Substitutions in a Minibinder Directed at RsfS

A surface that mixes aromatic rings, charged groups and exposed backbone poses a chemical problem: a binder must bury the nonpolar parts without stranding the polar ones. The target here was such a surface on the bacterial ribosomal silencing factor RsfS. All structures and outcomes below came from prediction, and none was measured.

Target sequence: MKRPPPQTARGLAQLCARIAWEKKADDIVVLHIGVIPNAPAEYFVIASCQTDTHLRAVAEAIEEATRQRGIRNPRREGWEAMQWVLLDYIDVVVHLFRPETRAYYRLERLWGDTPLLRLSEQSKRLYTVSASVPEQTSNAAGSLS

Starting sequence of the 69-residue binder: MSSEELVEYFREFLETAKKTDLDPGLLVDIAYTVYQPIIAAGDEEALEELRELIREYLRYAIRWLAEHQ

This is the structural model for those sequences.
Amino acid sequence: MKRPPPQTARGLAQLCARIAWEKKADDIVVLHIGVIPNAPAEYFVIASCQTDTHLRAVAEAIEEATRQRGIRNPRREGWEAMQWVLLDYIDVVVHLFRPETRAYYRLERLWGDTPLLRLSEQSKRLYTVSASVPEQTSNAAGSLS
Amino acid sequence: MSSEELVEYFREFLETAKKTDLDPGLLVDIAYTVYQPIIAAGDEEALEELRELIREYLRYAIRWLAEHQ
């Protein structure tokens, strides 16, 4: 094992988002859907890729980075068509979309009331952008009155 | 509807959609409307069953896209 694995689902989501950003994927967002009990995952990582070749390159880069850290290979879906590729790490699910497919399904809205995070281009860390429901786990809910 | 009834409704709807080759994009709102009441009820067994059905739905959607390009 060349590098230590992420200790948490959030750390894995952050790694996946960083790799997607490094490979020039667009509109990268992370949803903390695990705030919902028994959600299908803890985090969804969602990004757009302009071409089939680009989408494959991003997916392969994510898999290589996780493999180098001793994380088991994800379950793949959608690999042949490169319209919507899913990399399922159980606690973290990566969704890579062609832009038109992402706009049609609007997967994000299924969990629109969960915290949305983005990757800071400067620090490469995830930060919460919008917390529409304060009681949902946002640590920025410190505005107690 | 009870959480168990909502899970079975979604299962049957998903099975019917697969059989009739329905565009899964038309089902996103139905998935959401089933999921929200089960979350509100806090029914952990129903949520566990629904978790697997949602994964199956995503798989169907991805396959459907590959076949209808």

Each mutant was made from the best design so far, called the template, and compared with it. Substituted residues belonged to the binder, and the partners they touched belonged to the target.

The first mutant changed arginine 51, in the third helix, to histidine. The starting design had no reliable docked position, so the arginine had no assignable partners. The substitution was predicted to be a large improvement and entered the template. His51 hydrogen-bonded to the backbone of target Asn38 and lay against Ala39 and Pro40, suggesting that a compact polar ring suited this loop.

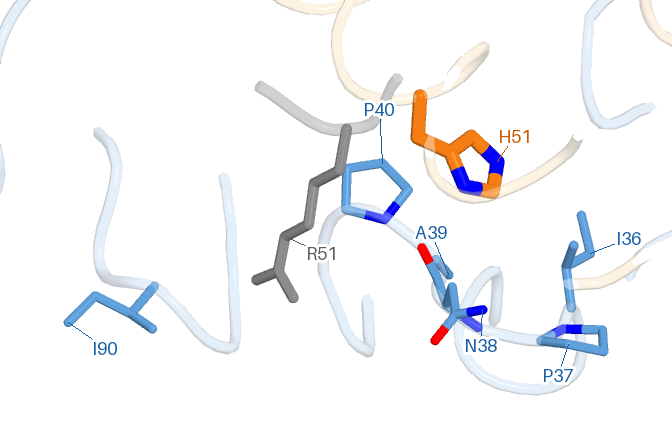
Arginine 51 to histidine beside Asn38, Ala39 and Pro40, with the old side chain gray, the new one orange and target residues blue. The close-ups each come from a single predicted structure, whose polar contacts are dashed; the text counts only contacts that most of the models share.

Histidine 51, with those loop contacts, was next changed to tryptophan. This pushed predicted binding sharply downward. Trp51 reached target Ile36 and Trp111 but lacked the hydrogen bond, and binder Leu47, Glu48 and Ile54 lost contacts. The larger ring probably crowded its neighbors away from the surface.

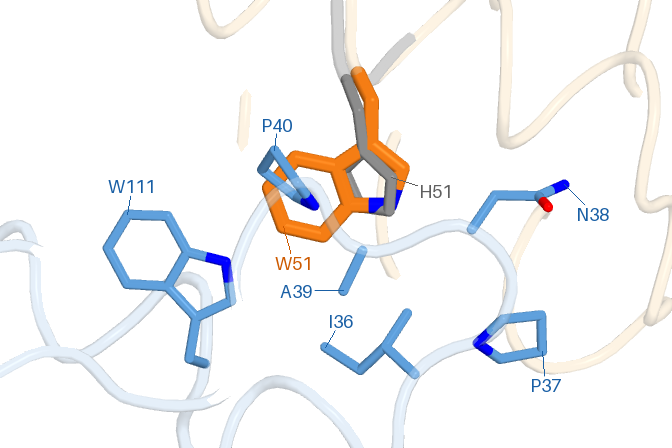
Histidine 51 to tryptophan near Asn38, Pro40 and Trp111.

Isoleucine 39 to threonine was paired with leucine 58 to alanine. The isoleucine had grazed target Ile36, and the leucine had rested on Trp84. The result was a large loss of predicted affinity. Thr39 found no lasting partner, while Ala58 still touched Trp84. Both substitutions removed nonpolar bulk, and either could have been responsible.

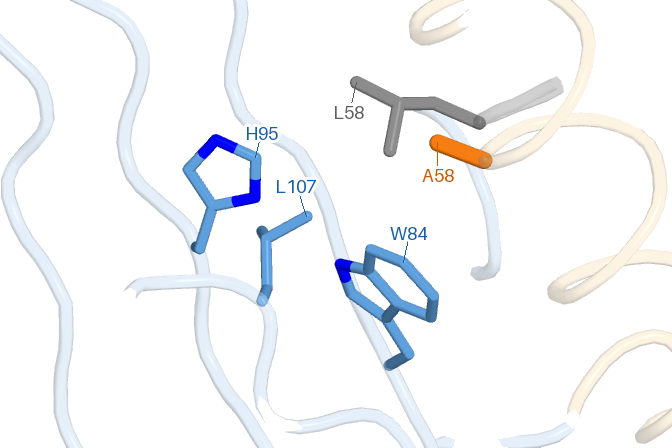
Leucine 58 to alanine near Trp84, His95 and Leu107.

Another mutant changed glutamate 48, which lay against target Asn38, to arginine, and leucine 58, on Trp84, to phenylalanine. The modelled interface became stronger, and both substitutions were carried forward. Arg48 kept the Asn38 contact, while Phe58 touched target Phe44, Trp84, Leu86, His95, Leu107 and Trp111. Binder Arg55 also gained a salt bridge to Asp88. Filling a largely nonpolar pocket was the likeliest explanation, although the phenylalanine was not tested alone.

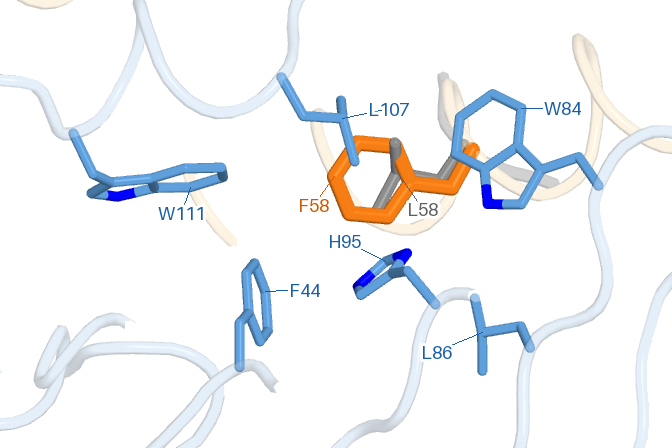
Leucine 58 to phenylalanine among Trp84, Leu86, His95, Leu107 and Trp111.

Aspartate 23 to alanine, proline 24 to phenylalanine, glutamate 44 to tryptophan and arginine 55 to glycine came together. The old residues had touched, respectively, target Tyr104, Tyr105, Pro37 with Asn38, and Pro40 with Asp88. Binding was expected to weaken, and the template stood. Trp44 merely reproduced the glutamate's contacts, while the hydrogen bond to Tyr104 and the salt bridge to Asp88 disappeared. Glycine may also have destabilized the third helix.

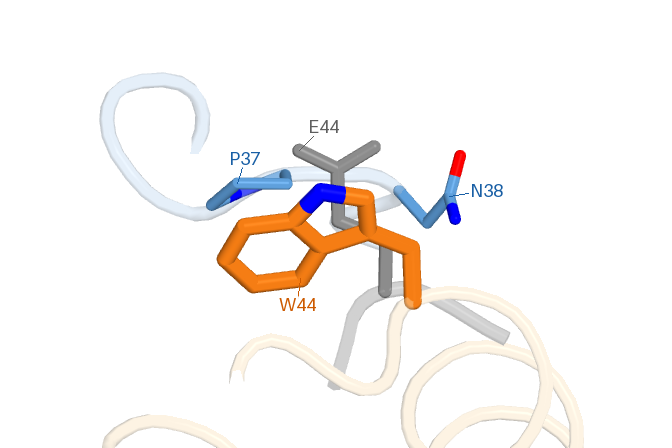
Glutamate 44 to tryptophan beside Pro37 and Asn38.

Glycine 25 to isoleucine was combined with isoleucine 62 to tyrosine. The glycine had skimmed target Tyr104 and Tyr105, and the isoleucine had lain on Glu77, Trp84 and Leu86. Relative to the template, the pair greatly weakened the predicted association. Ile25 pressed against both tyrosines and Tyr62 added Gly78, but binder Val28 and Ala61 lost Tyr105. The extra bulk may have propped the surfaces apart.

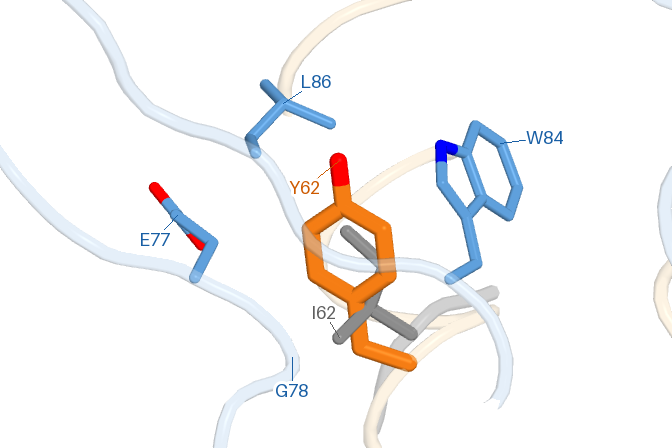
Isoleucine 62 to tyrosine near Glu77, Gly78, Trp84 and Leu86.

The next mutant changed valine 28 to methionine, alanine 31 to aspartate, phenylalanine 58 to glutamine and glutamine 69 to methionine. These residues had met, in order, target Tyr105, the edge of Leu110, the pocket and Ala81. The combination was predicted to be a severe setback. Asp31 formed a salt bridge to Arg109, but Gln58 retained only Trp84, and binder Tyr35 lost its hydrogen bond to Trp111. One new ion pair probably could not repay a vacated pocket.

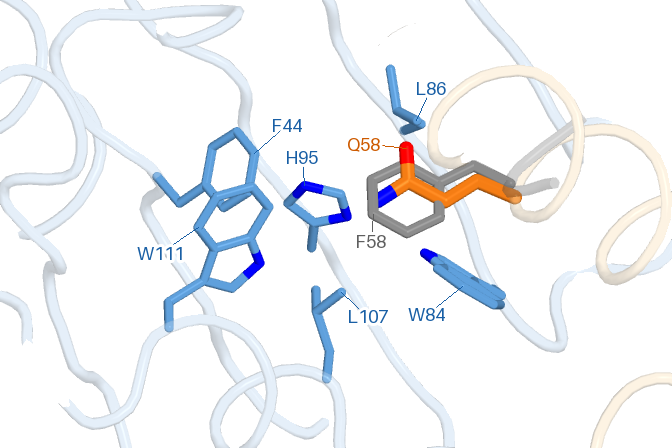
Phenylalanine 58 to glutamine near Trp84, His95, Leu107 and Trp111.

Isoleucine 62, on target Glu77, Trp84 and Leu86, was then changed to methionine alone. Predicted binding basically did not move, and the template was retained. Met62 added Gly78, and binder Arg55 gained a salt bridge to Glu77 but left Pro40. The flexible side chain apparently fitted, with gains and losses cancelling.

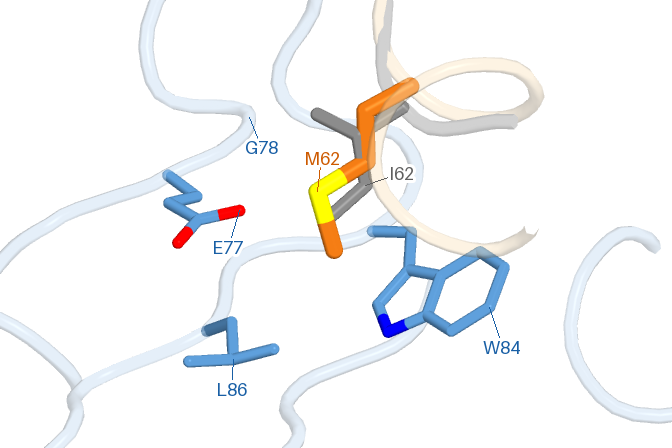
Isoleucine 62 to methionine near Glu77, Gly78, Trp84 and Leu86.

Tyrosine 32 to isoleucine, tyrosine 35 to histidine, phenylalanine 58 to histidine and alanine 61 to leucine followed as a set. Tyr32 had touched target Arg109 and Leu110, Tyr35 had touched Leu110 and Trp111, Phe58 had filled the pocket, and Ala61 had met Trp84 and Tyr105. This mutant lost predicted affinity. The other three positions kept their partners, but His58 reached only Trp84, suggesting that a smaller, polar ring could not replace phenylalanine.

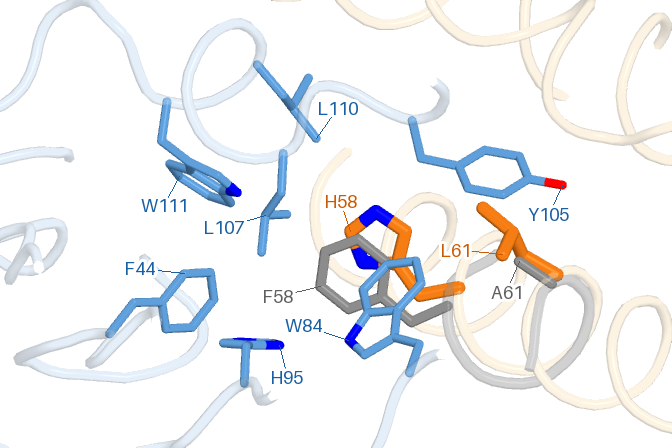
Phenylalanine 58 to histidine and alanine 61 to leucine near Trp84, Tyr105 and Leu107.

Valine 28, which rested on target Tyr105, was changed to tryptophan, together with isoleucine 62 to methionine over the Trp84 strand. The computed interface became weaker, and the template stood. Trp28 hydrogen-bonded to the Tyr105 backbone but did not pack against the target. Since methionine alone had been neutral, the poorly seated tryptophan was the probable cost in this setting.

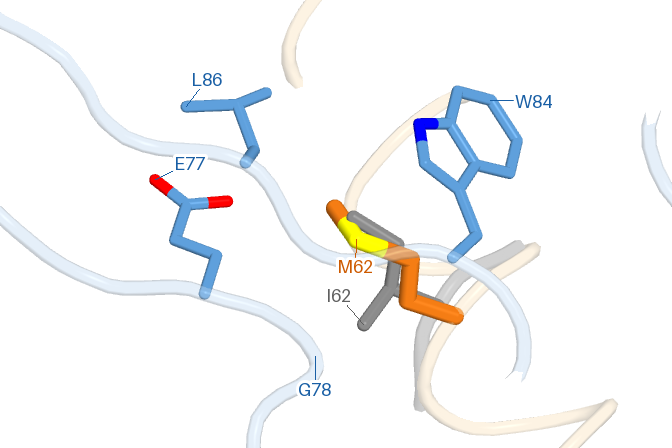
Isoleucine 62 to methionine beside Glu77, Trp84 and Leu86.

Aspartate 29 to glutamate, isoleucine 39 to valine, leucine 47 to tyrosine and glutamine 69 to asparagine were tried together. The originals had touched, respectively, target Arg109, the edge of Ile36, Ile36 with Pro37, and Ala81. Binding was expected to weaken greatly. Glu29 preserved the salt bridge to Arg109, Tyr47 held only Ile36, and Val39 and Asn69 had no steady partners. These small losses did not readily explain so large a decline.

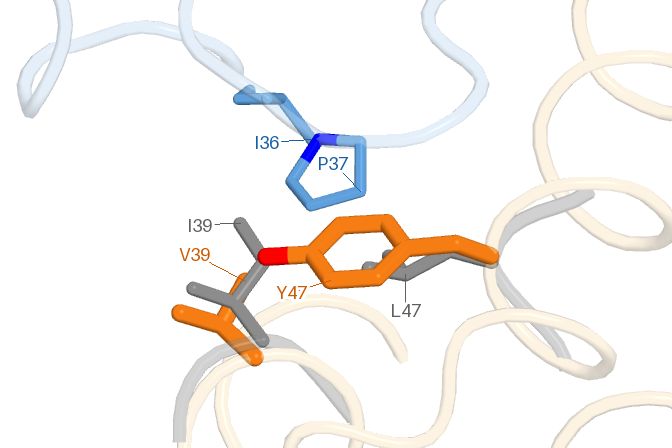
Leucine 47 to tyrosine and isoleucine 39 to valine near Ile36 and Pro37.

Valine 28 to tryptophan and isoleucine 62 to methionine were then joined by tyrosine 35 to arginine and tyrosine 57 to tryptophan. Val28 and Tyr57 had lain on target Tyr105, Ile62 on Glu77, Trp84 and Leu86, and Tyr35 on Leu110 and Trp111. The set strengthened the predicted association and became the template. Trp28 now packed against Tyr105, Arg106, Arg109 and Leu110, and Trp57 spanned Tyr105 and Leu110. Arg35 hydrogen-bonded to the Leu110 backbone and paired with Asp113, while binder Arg55 and Arg59 paired with Glu77. Arg35, Trp57 or both had thus reversed the earlier pair's result, perhaps by helping Trp28 to settle.

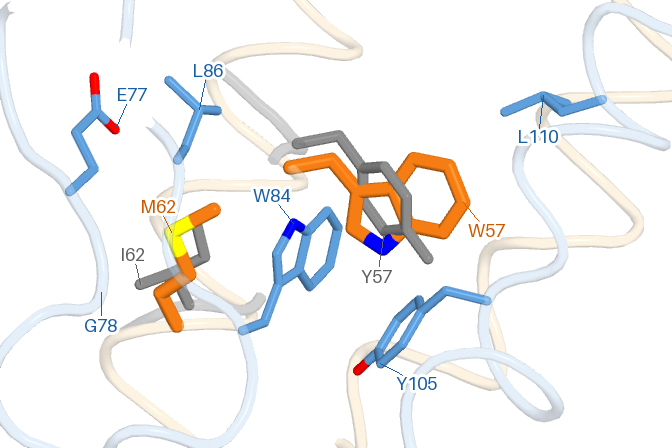
Isoleucine 62 to methionine and tyrosine 57 to tryptophan near Trp84, Tyr105 and Leu110.

The next mutant changed arginine 35 to valine, leucine 47 to glutamine, arginine 55 to isoleucine and phenylalanine 58 to leucine. The arginines had paired with target Asp113, Glu77 and Asp88, Leu47 had touched Ile36, and Phe58 had occupied the pocket. Predicted binding fell steeply. Gln47 hydrogen-bonded to Asn38, but those salt bridges vanished and Leu58 reached only Trp84 and Leu107. Lost charge pairing and thinner packing probably both contributed.

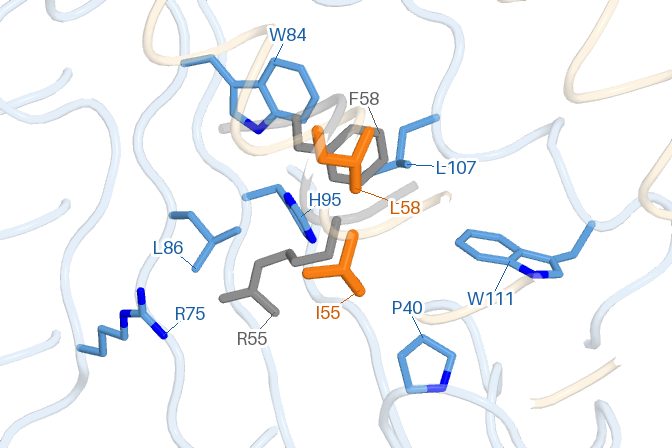
Phenylalanine 58 to leucine and arginine 55 to isoleucine near Pro40, Trp84 and Leu107.

Proline 24 to glutamate, isoleucine 39 to asparagine, arginine 48 to lysine and alanine 66 to glutamate came next. Arg48 had rested on target Asn38, while the others had only brushed Tyr105, Asp113, and Glu80 with Ala81, respectively. The outcome was a large predicted loss of affinity. The binder shifted, and its Asp23 lost target Tyr104. Glu66 lay against Glu80, so repulsion between like charges may have played a part.

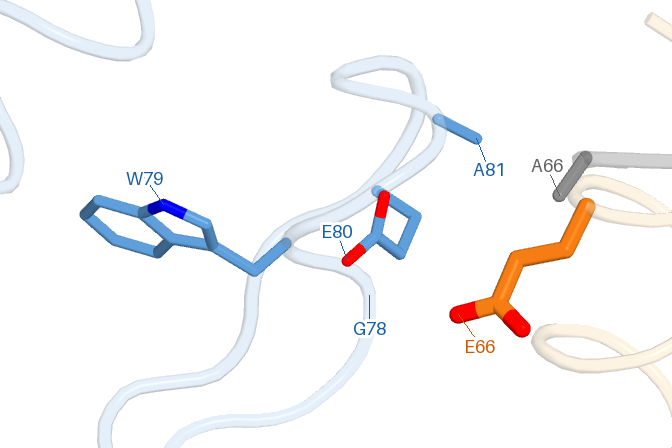
Alanine 66 to glutamate beside Glu80 and Ala81.

Phenylalanine 58, in the pocket, was changed to tyrosine, and leucine 65, on target Gln83, to asparagine. The modelled interface became neither stronger nor weaker, and the template was kept. Tyr58 still met Trp84, His95 and Leu107 and hydrogen-bonded to Trp111, while Asn65 stayed on Gln83. The pocket seemed to accept a hydroxyl when the benzene ring remained.

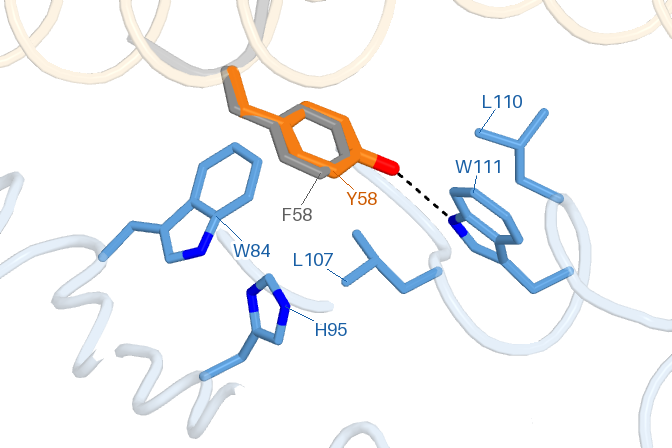
Phenylalanine 58 to tyrosine among Trp84, His95, Leu107 and Trp111.

Aspartate 29 to glutamine was paired with alanine 31 to tyrosine, at positions that had only grazed target Arg106 and Leu110. Binding was expected to weaken greatly. Gln29 had no steady partner. Tyr31 hydrogen-bonded to Trp111, but binder Trp28 lost Arg106, Tyr32 lost Leu110, and Arg35 lost its backbone hydrogen bond. The new ring may have dislodged the second helix.

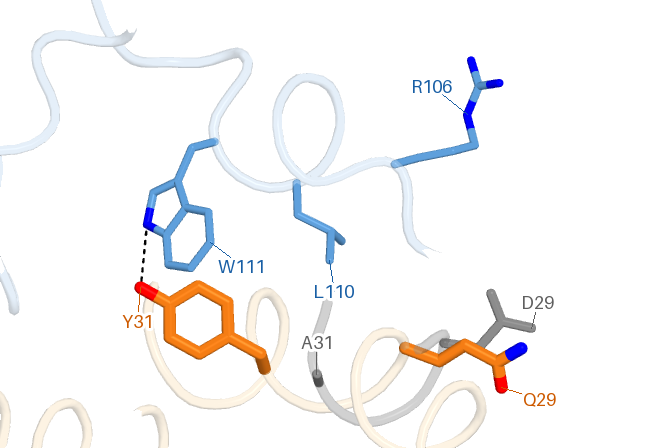
Alanine 31 to tyrosine and aspartate 29 to glutamine near Arg106, Leu110 and Trp111.

The best design overall carried Trp28, Arg35, Arg48, His51, Trp57, Phe58 and Met62. It was predicted to bind far better than the start, with a confidently modelled interface.

Final sequence: MSSEELVEYFREFLETAKKTDLDPGLLWDIAYTVRQPIIAAGDEEALRELHELIREWFRYAMRWLAEHQ

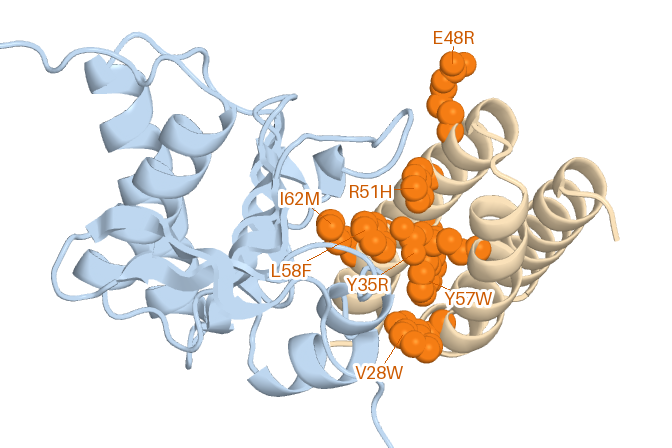
The final complex, with the target pale blue, the binder pale orange and side chains differing from the start as orange spheres.

For this target, the predictions favored phenylalanine, or perhaps tyrosine, at binder position 58, in the pocket formed by Trp84, His95, Leu107 and Trp111. They favored histidine over arginine or tryptophan at 51, beside the target's Pro40 loop. Tryptophans at 28 and 57 covered target Tyr105 and Leu110, although Trp28 was favored only in company with Trp57 and Arg35. Arginines at 35, 55 and 59 complemented target Asp113, Asp88 and Glu77, and either isoleucine or methionine served at 62.

The predictions disfavored mutants with smaller or strongly polar residues at 58, bulky residues at 25 or 31, or an acid facing target Glu80. Those substitutions all came in combinations, so their individual costs remained uncertain. In general, a new contact was worth little when it displaced those already made by neighboring residues.